# Reworking a minibinder against hemagglutinin

The target was hemagglutinin from Pseudomonadota: MNDTDAVNYAQLKRSVEEANTYTDQKMGEMNSKIKGVENKMSGGIASAMAMAGLPQAYAPGANMTSIAGGTFNGESAVAIGVSMVSESGGWVYKLQGTSNSQGDYSAAIGAGFQW

The starting minibinder was: ESEEEILRRLFKMQGRFTLEFARDALAEIREEEDKEKARKKAEIKFRMFSNYYKLMEAYFEVFGDRELEEEFKEVYEEFKRELAQ

Folding the sequences together gives this model.
């Protein structure tokens, strides 16, 4: 074994170690981003759960304002909504909004017909 | 009643309800004697109001409800003053 072979082996080994260190750093950064995305998604689910809890008007010609809460995986949301029923009772309309613990907002609008 | 008028009524009801909630929150903040507790309340309620304000922005732009928009602007500035204390 000559000195050039030993130096080349040492350089290769150090380069592999540096690549592994870089990879570990990038994996850590990615894990942090994944957790952040998970939290944002959990907030969105909490918002949807809060919306699902909102009651609506049901009597012909009635209007309703409503509030509900939701929680999912440590995130929470508050929803407020309004609804109205046509004078005939056949159509129901609603508009919903939320604010969640991730600082995000969401909205939904719906219409339905019943017979 | 047209689809346009239905949307106008829904958004107007939502905006009025939002203002009622926000004004009650401002009164609670102003009655709070503990300044740090009042600031924390104001931060939470301002974030909530700001989110509902964003929901209403399309309504203000599309339907031109200047009266309701000015009420939202007034309440927005009231929250900012509470946070500045």
């Amino acid at each position: 074994m000559n000195d050039t072979d030993a130096v080349n082996y040492a350089q290769l080994k150090r380069s592999v170690e540096e690549a592994n260190t870089y990879t570990d750093q990038k994996m850590g950064e990615m894990n942090s981003k994944i957790k952040g995305v998970e939290n944002k998604m959990s907030g969105g689910i909490a918002s949807a759960m809060a919306m699902a809890g909102l009651p609506q008007a049901y009597a012909p010609g009635a209007n309703m304002t409503s509030i509900a809460g939701g929680t999912f995986n440590g995130e929470s949301a508050v929803a407020i909504g309004v609804s109205m029923v046509s004078e005939s009772g056949g159509w129901v309309y609603k508009l919903q909004g939320t604010s969640n613990s991730q600082g995000d907002y969401s909205a939904a609008i719906g219409a339905g017909f019943q017979w | 009643e047209s689809e346009e008028e239905i949307l106008r009524r829904l958004f107007k009801m939502q905006g009025r309800f939002t203002l009622e909630f926000a004004r009650d929150a401002l009164a609670e903040i102003r009655e709070e004697e503990d300044k740090e507790k009042a600031r924390k309340k104001a931060e939470i309620k301002f974030r909530m109001f700001s989110n509902y304000y964003k929901l209403m922005e399309a309504y203000f732009e599309v339907f031109g409800d200047r009266e309701l928009e000015e009420e939202f602007k007034e309440v927005y500035e009231e929250f900012k003053r509470e946070l500045a204390q």

All structures and outcomes here came from comparing predicted complexes, and none was measured.

## Step 1: L7Q and L10A

Together, L7Q and L10A were predicted to leave the binder far less able to bind, so the starting design remained the baseline. In the binder's first helix, Leu10 had nestled against target Met84, Tyr93, Lys94 and Leu95, while Leu7 only grazed target Ile109. The variant could not be placed reliably. Alanine probably left that largely hydrophobic patch underfilled, though the glutamine may also have contributed.

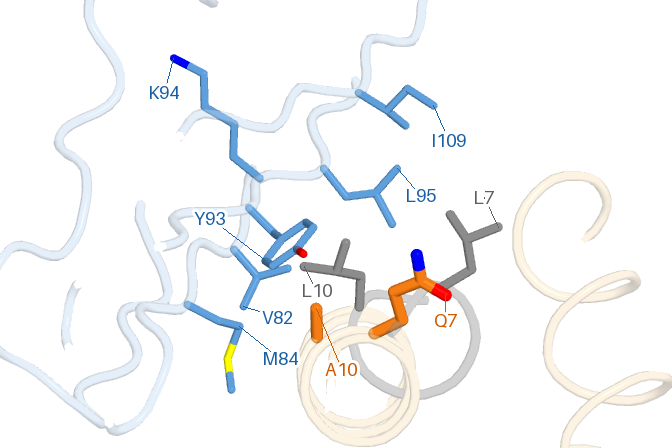
L10A and L7Q near target Met84, Tyr93, Leu95 and Ile109, with old side chains gray, new ones orange and target residues blue. These views use one predicted model apiece and draw its polar contacts as dashes; the discussion ignores those that don't recur across predictions.

## Step 2: I6F and Q14E

With I6F and Q14E, modelled binding was greatly diminished, and neither was kept. Binder Ile6 had touched target Met84 and Tyr93. Binder Gln14 had lain among target Ile80, Val82 and Leu95, hydrogen-bonding to the Ile80 backbone. No trustworthy complex emerged, but burying a carboxylate in such greasy surroundings was one plausible cost.

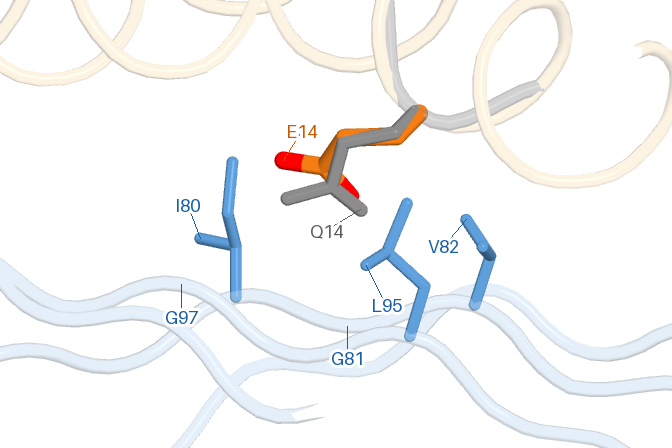
Q14E, overlaid on the earlier design's pose, beside target Ile80, Val82 and Leu95.

## Step 3: Y52V

The binding prediction for Y52V was a large loss, and the baseline stood. Tyr52, in the binder's second helix, had covered target Ile80, Gly97 and Thr98 and hydrogen-bonded to the target backbone at Val78, Ile80 and Gly97. The variant's placement was uncertain. Glycine leaves a low spot on a strand's surface, which a short, branched valine probably could not reach.

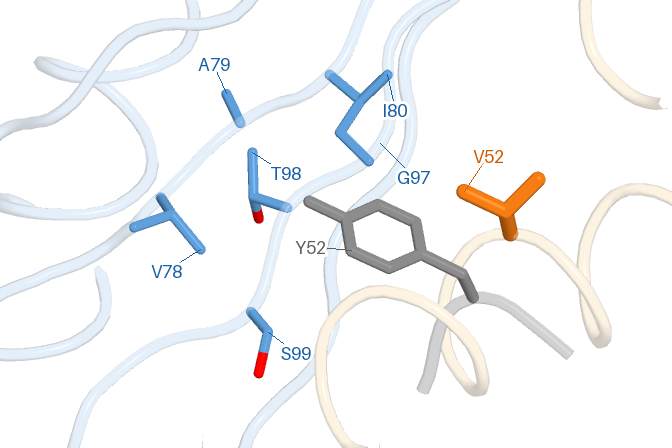
Y52V with target Val78, Ile80, Gly97 and Thr98.

## Step 4: N51E

In the calculations, the N51E variant bound far less favorably than the baseline and was dropped. Binder Asn51 had hydrogen-bonded to target Ser99 while resting against both it and Tyr105. Glutamate gave no dependable binding geometry. It is longer, charged and lacks the amide's hydrogen-bond donor, any of which could have spoiled this polar fit.

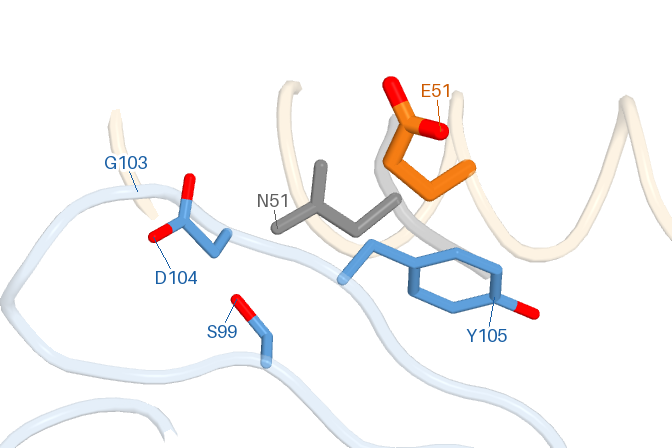
N51E beside target Ser99, Asp104 and Tyr105.

## Step 5: Q14K and M48E

Q14K with M48E was expected to leave the binder much less able to engage the target, and the pair was discarded. Charges replaced both binder Gln14, with its hydrogen bond to target Ile80, and binder Met48, which had leaned on target Val78. No convincing arrangement was found. Either charge may have been costly to strip of water against these nonpolar side chains.

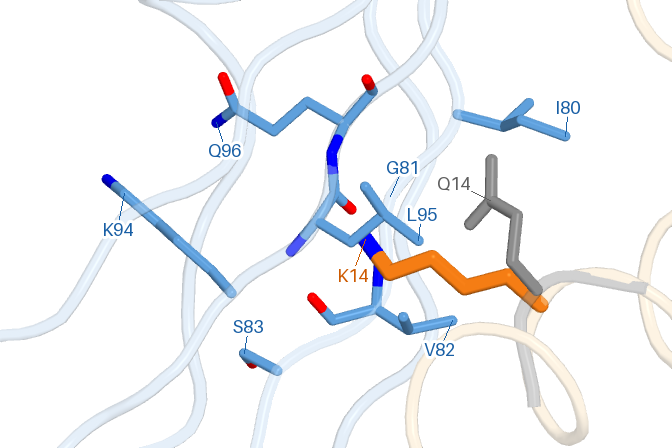
Q14K, superimposed on the earlier design's pose, near target Ile80, Val82 and Leu95.

## Step 6: Y52F

Y52F enhanced predicted binding and became the baseline. Removing the hydroxyl eliminated the hydrogen bonds to the target backbone, yet binder Phe52 still covered target Ile80, Gly97 and Thr98 and now reached Ser99. Set beside the valine result, this suggested that the ring was what mattered. The hydroxyl's bonds may not have repaid the cost of burying it.

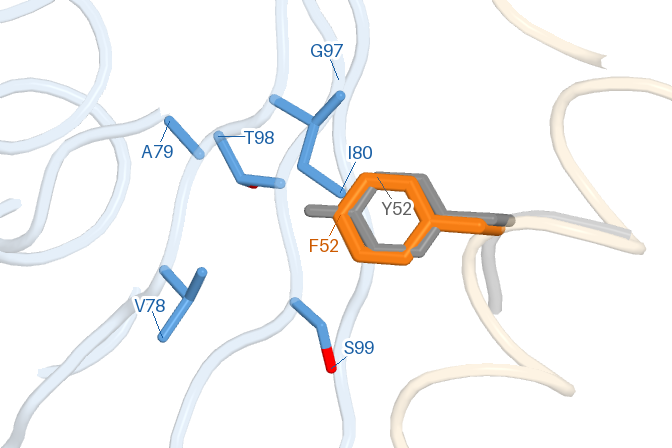
Y52F with target Ile80, Gly97, Thr98 and Ser99.

## Step 7: L10V

The computed verdict on L10V was a large loss of binding, so leucine stayed. In this baseline, binder Leu10 contacted target Met84, Tyr93, Lys94, Leu95 and Ile109, whereas the valine variant had no well-defined position on the target. This replacement isolated position 10, and hydrophobicity alone was evidently insufficient. Valine's shorter reach and poorer fit to a helix were both possible causes.

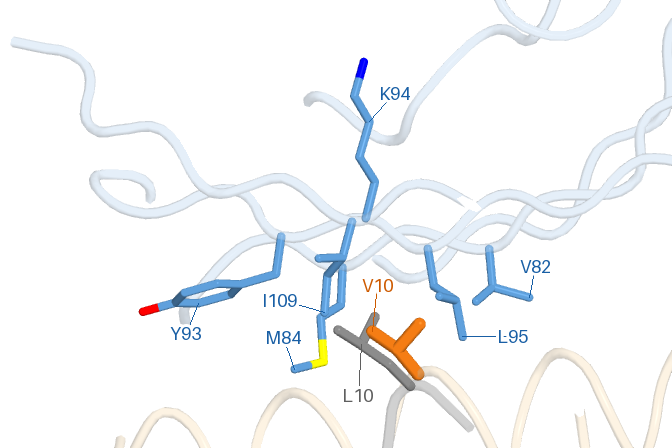
L10V, laid over the earlier design's pose, among target Met84, Tyr93, Leu95 and Ile109.

## Step 8: F17A and M48I

In the modelled complex, the variant with F17A and M48I bound more favorably than the baseline, and both replacements were carried forward with Y52F. Binder Phe17 had touched target Thr65, Ser66 and Ile80, of which alanine retained only Thr65. Binder residue 48 switched from target Val78 to Ser99, which binder Phe52 no longer touched. These contacts did not explain the gain, and neither replacement could be credited alone.

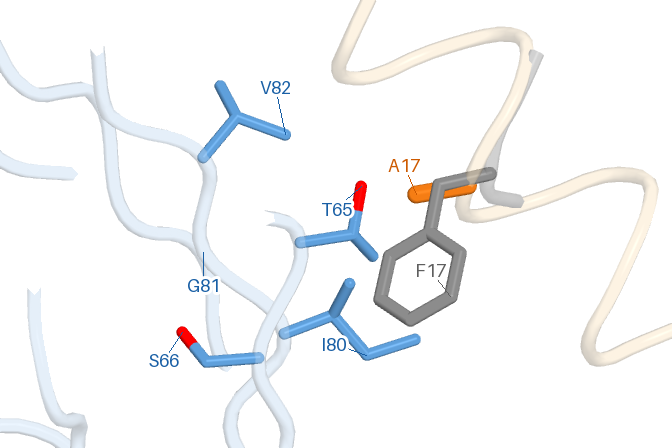
F17A beside target Thr65, Ser66 and Ile80.

## Step 9: L10Y and L55Y

L10Y and L55Y were predicted to make the binder far less capable of binding, and the baseline held. Binder Leu10 had occupied the patch around target Tyr93 and Leu95, and binder Leu55 had met target Ala107. The new complex was too uncertain to interpret. Tyrosine may have been too bulky or too polar at either site.

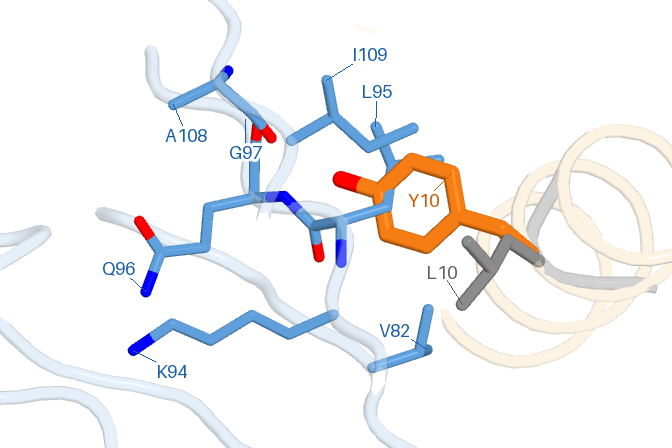
L10Y, overlaid on the earlier design's pose, near target Val82, Leu95 and Ile109.

## Step 10: I6M and A17I

When I6M and A17I were examined, computed binding fell sharply, and neither was retained. Binder Met6 kept target Tyr93 but lost Met84. Binder Ile17 added target Ile80 to its Thr65 contact, and binder Ile48 picked up target Val78, so added contacts were no guarantee of improvement. The flexible methionine or the β-branched isoleucine within a helix could have been responsible.

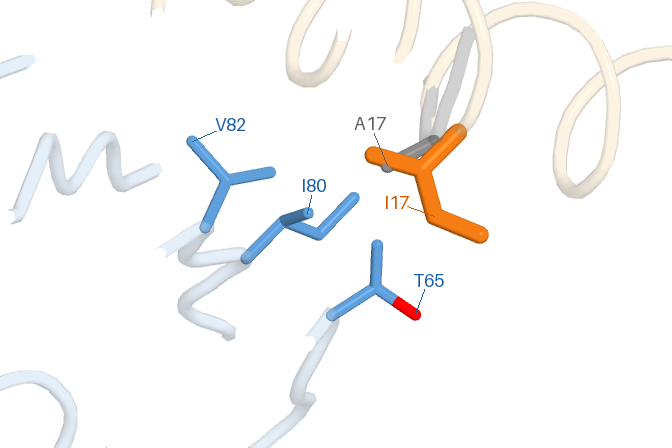
A17I with target Thr65, Ile80 and Val82.

## Step 11: L10F and L55N

For L10F with L55N, the prediction was a large loss of binding, leaving the baseline unchanged. The variant could not be seated on the target with any certainty. A rigid ring may have fitted poorly where binder Leu10 had met target Met84 and Leu95, while asparagine put a polar amide where binder Leu55 had touched target Ala107.

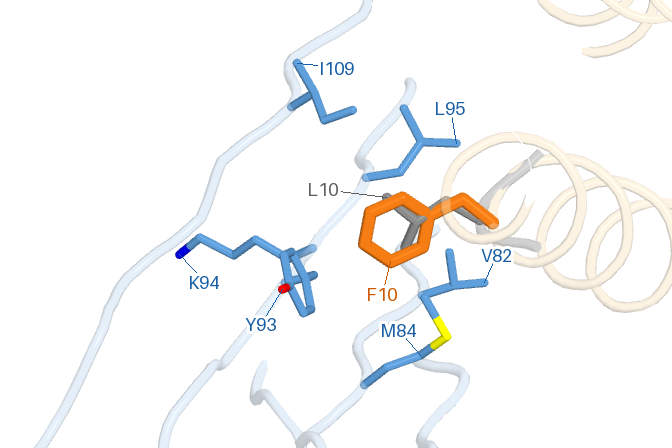
L10F among target Met84, Tyr93, Lys94 and Leu95.

## Step 12: Q14L and R47Q

The variant carrying Q14L and R47Q was modelled as binding more favorably and became the new baseline. Binder Leu14 gave up the backbone hydrogen bond but stayed against target Ile80, Val82 and Leu95. Binder Arg47 had only skimmed the target around Ser99 to Ser101 and Gly103, whereas Gln47 hydrogen-bonded to the backbone of target Asn100.

Elsewhere, binder Leu10 gained target Val82, and binder Leu55 moved from target Ala107 to Gly97 and Tyr105. The gain could have reflected the hydrophobic match at 14, the new bond at 47, or both.

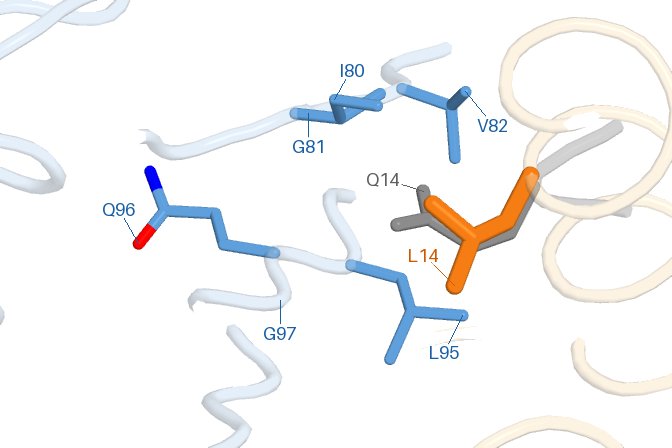
Q14L beside target Ile80, Val82 and Leu95.

## Step 13: I48L and L55W

I48L and L55W were expected to weaken binding greatly and were set aside. Binder residue 48 traded target Ser99 for Val78. Binder Trp55 kept target Gly97 and Tyr105 and added Leu95 and Ala107, while binder Phe21 reached target Ile67. However, binder Leu10 lost target Val82, and binder Gln47 lost its hydrogen bond. The bulky indole may have nudged the helices out of position, though its effect was not isolated.

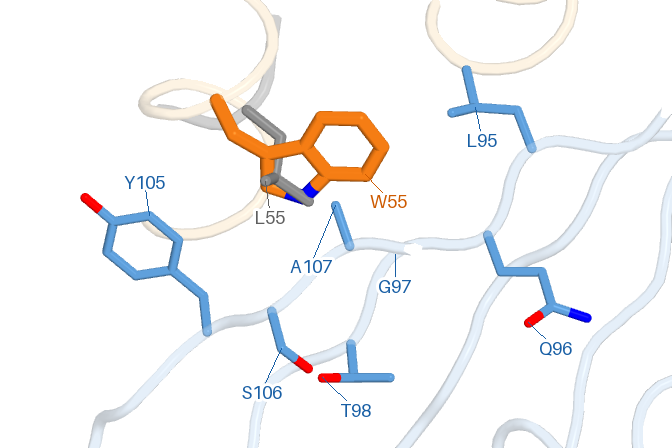
L55W with target Leu95, Gly97, Tyr105 and Ala107.

## Step 14: L14I and A17I

L14I with A17I diminished predicted binding, and the baseline was kept. Both positions retained their target partners: Ile80, Val82 and Leu95 for residue 14, and Thr65 for residue 17. Binder Leu55 slipped from target Gly97 and Tyr105 to Ala107, and binder Phe21 gained target Ile67. The local contacts offered no explanation, although β-branching might have altered how the first helix sat.

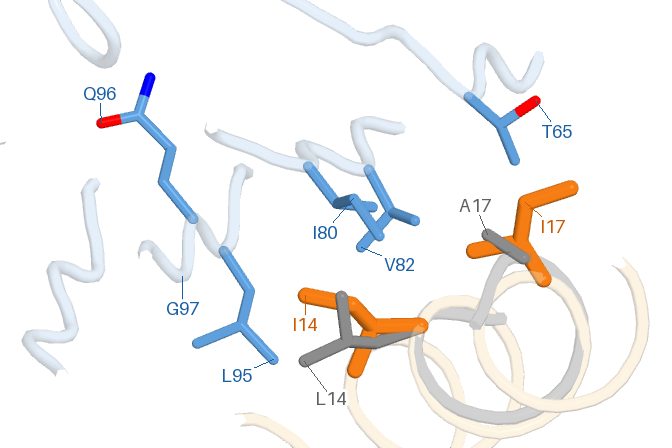
L14I and A17I near target Thr65, Ile80, Val82 and Leu95.

## Step 15: I6F and Q47T

The computed result for I6F and Q47T was a large loss of binding, so both were rejected. Binder Phe6 still touched target Met84 and Tyr93, but binder Leu10 lost target Val82 and Tyr93. Binder Thr47 merely brushed target Ser99, and the bond to target Asn100 was gone. Crowding by the ring and threonine's short reach were both plausible causes.

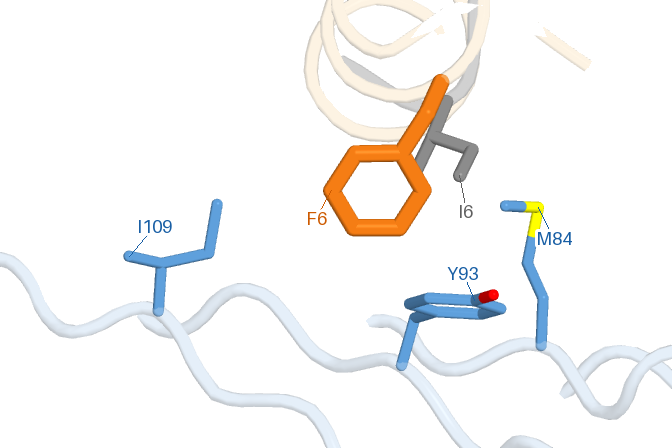
I6F beside target Met84, Tyr93 and Ile109.

## Step 16: I48L and F52W

In the predicted complex, the variant with I48L and F52W bound far less favorably than the baseline and was not adopted. Binder Trp52 kept target Ile80, Gly97 and Thr98 and spread onto Val78, Ala79 and Ser99. Binder residue 48 now scarcely reached target Ser99, and binder Leu10 lost target Val82. Tryptophan may have overfilled the site, but Leu48, also present in step 13, could have been responsible too.

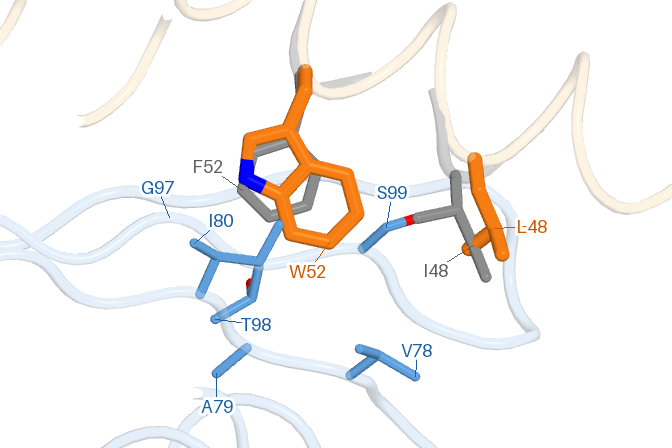
F52W and I48L with target Val78, Ile80, Gly97 and Ser99.

## The final design and what the target favored

The best design came from step 12. It carried Q14L, F17A, R47Q, M48I and Y52F and was predicted to bind far better than the start, with a confidently modelled interface.

Its sequence was: ESEEEILRRLFKMLGRATLEFARDALAEIREEEDKEKARKKAEIKFQIFSNFYKLMEAYFEVFGDRELEEEFKEVYEEFKRELAQ

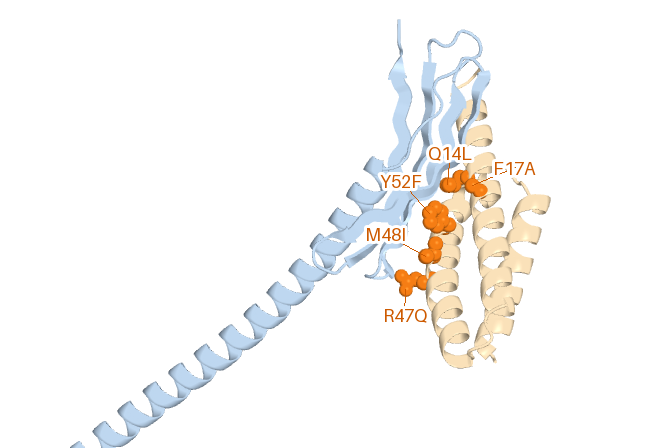
The whole final complex, with the target pale blue, the binder pale orange and side chains that differ from the start as orange spheres.

Along the binder's first helix, the predictions favored medium-sized hydrophobic side chains against the target's strands. Binder Ile6, Leu10 and Leu14, supported by the unchanged Phe11 and Met13, covered target Ile80, Val82, Met84, Tyr93 and Leu95. Leucine at 10 was the clearest preference, since even valine was strongly disfavored.

On the second helix, they favored phenylalanine at 52 over target Gly97 and asparagine at 51 beside target Ser99, both supported by single replacements. The binder's Ile6, Leu14, small Ala17, hydrogen-bonding Gln47 and aliphatic Ile48 and Leu55 belonged to the preferred combination, but were tested only in pairs.

The predictions argued against shortening binder residues 10 or 52 to valine and against glutamate at 51. On paired evidence, they also discouraged charges at 14 or 48, isoleucine at 17, aromatic rings at 6, 10 or 55, and tryptophan at 52. Overall, they favored closely fitting nonpolar side chains on the hydrophobic strands, with neutral amides near target Ser99 and Asn100.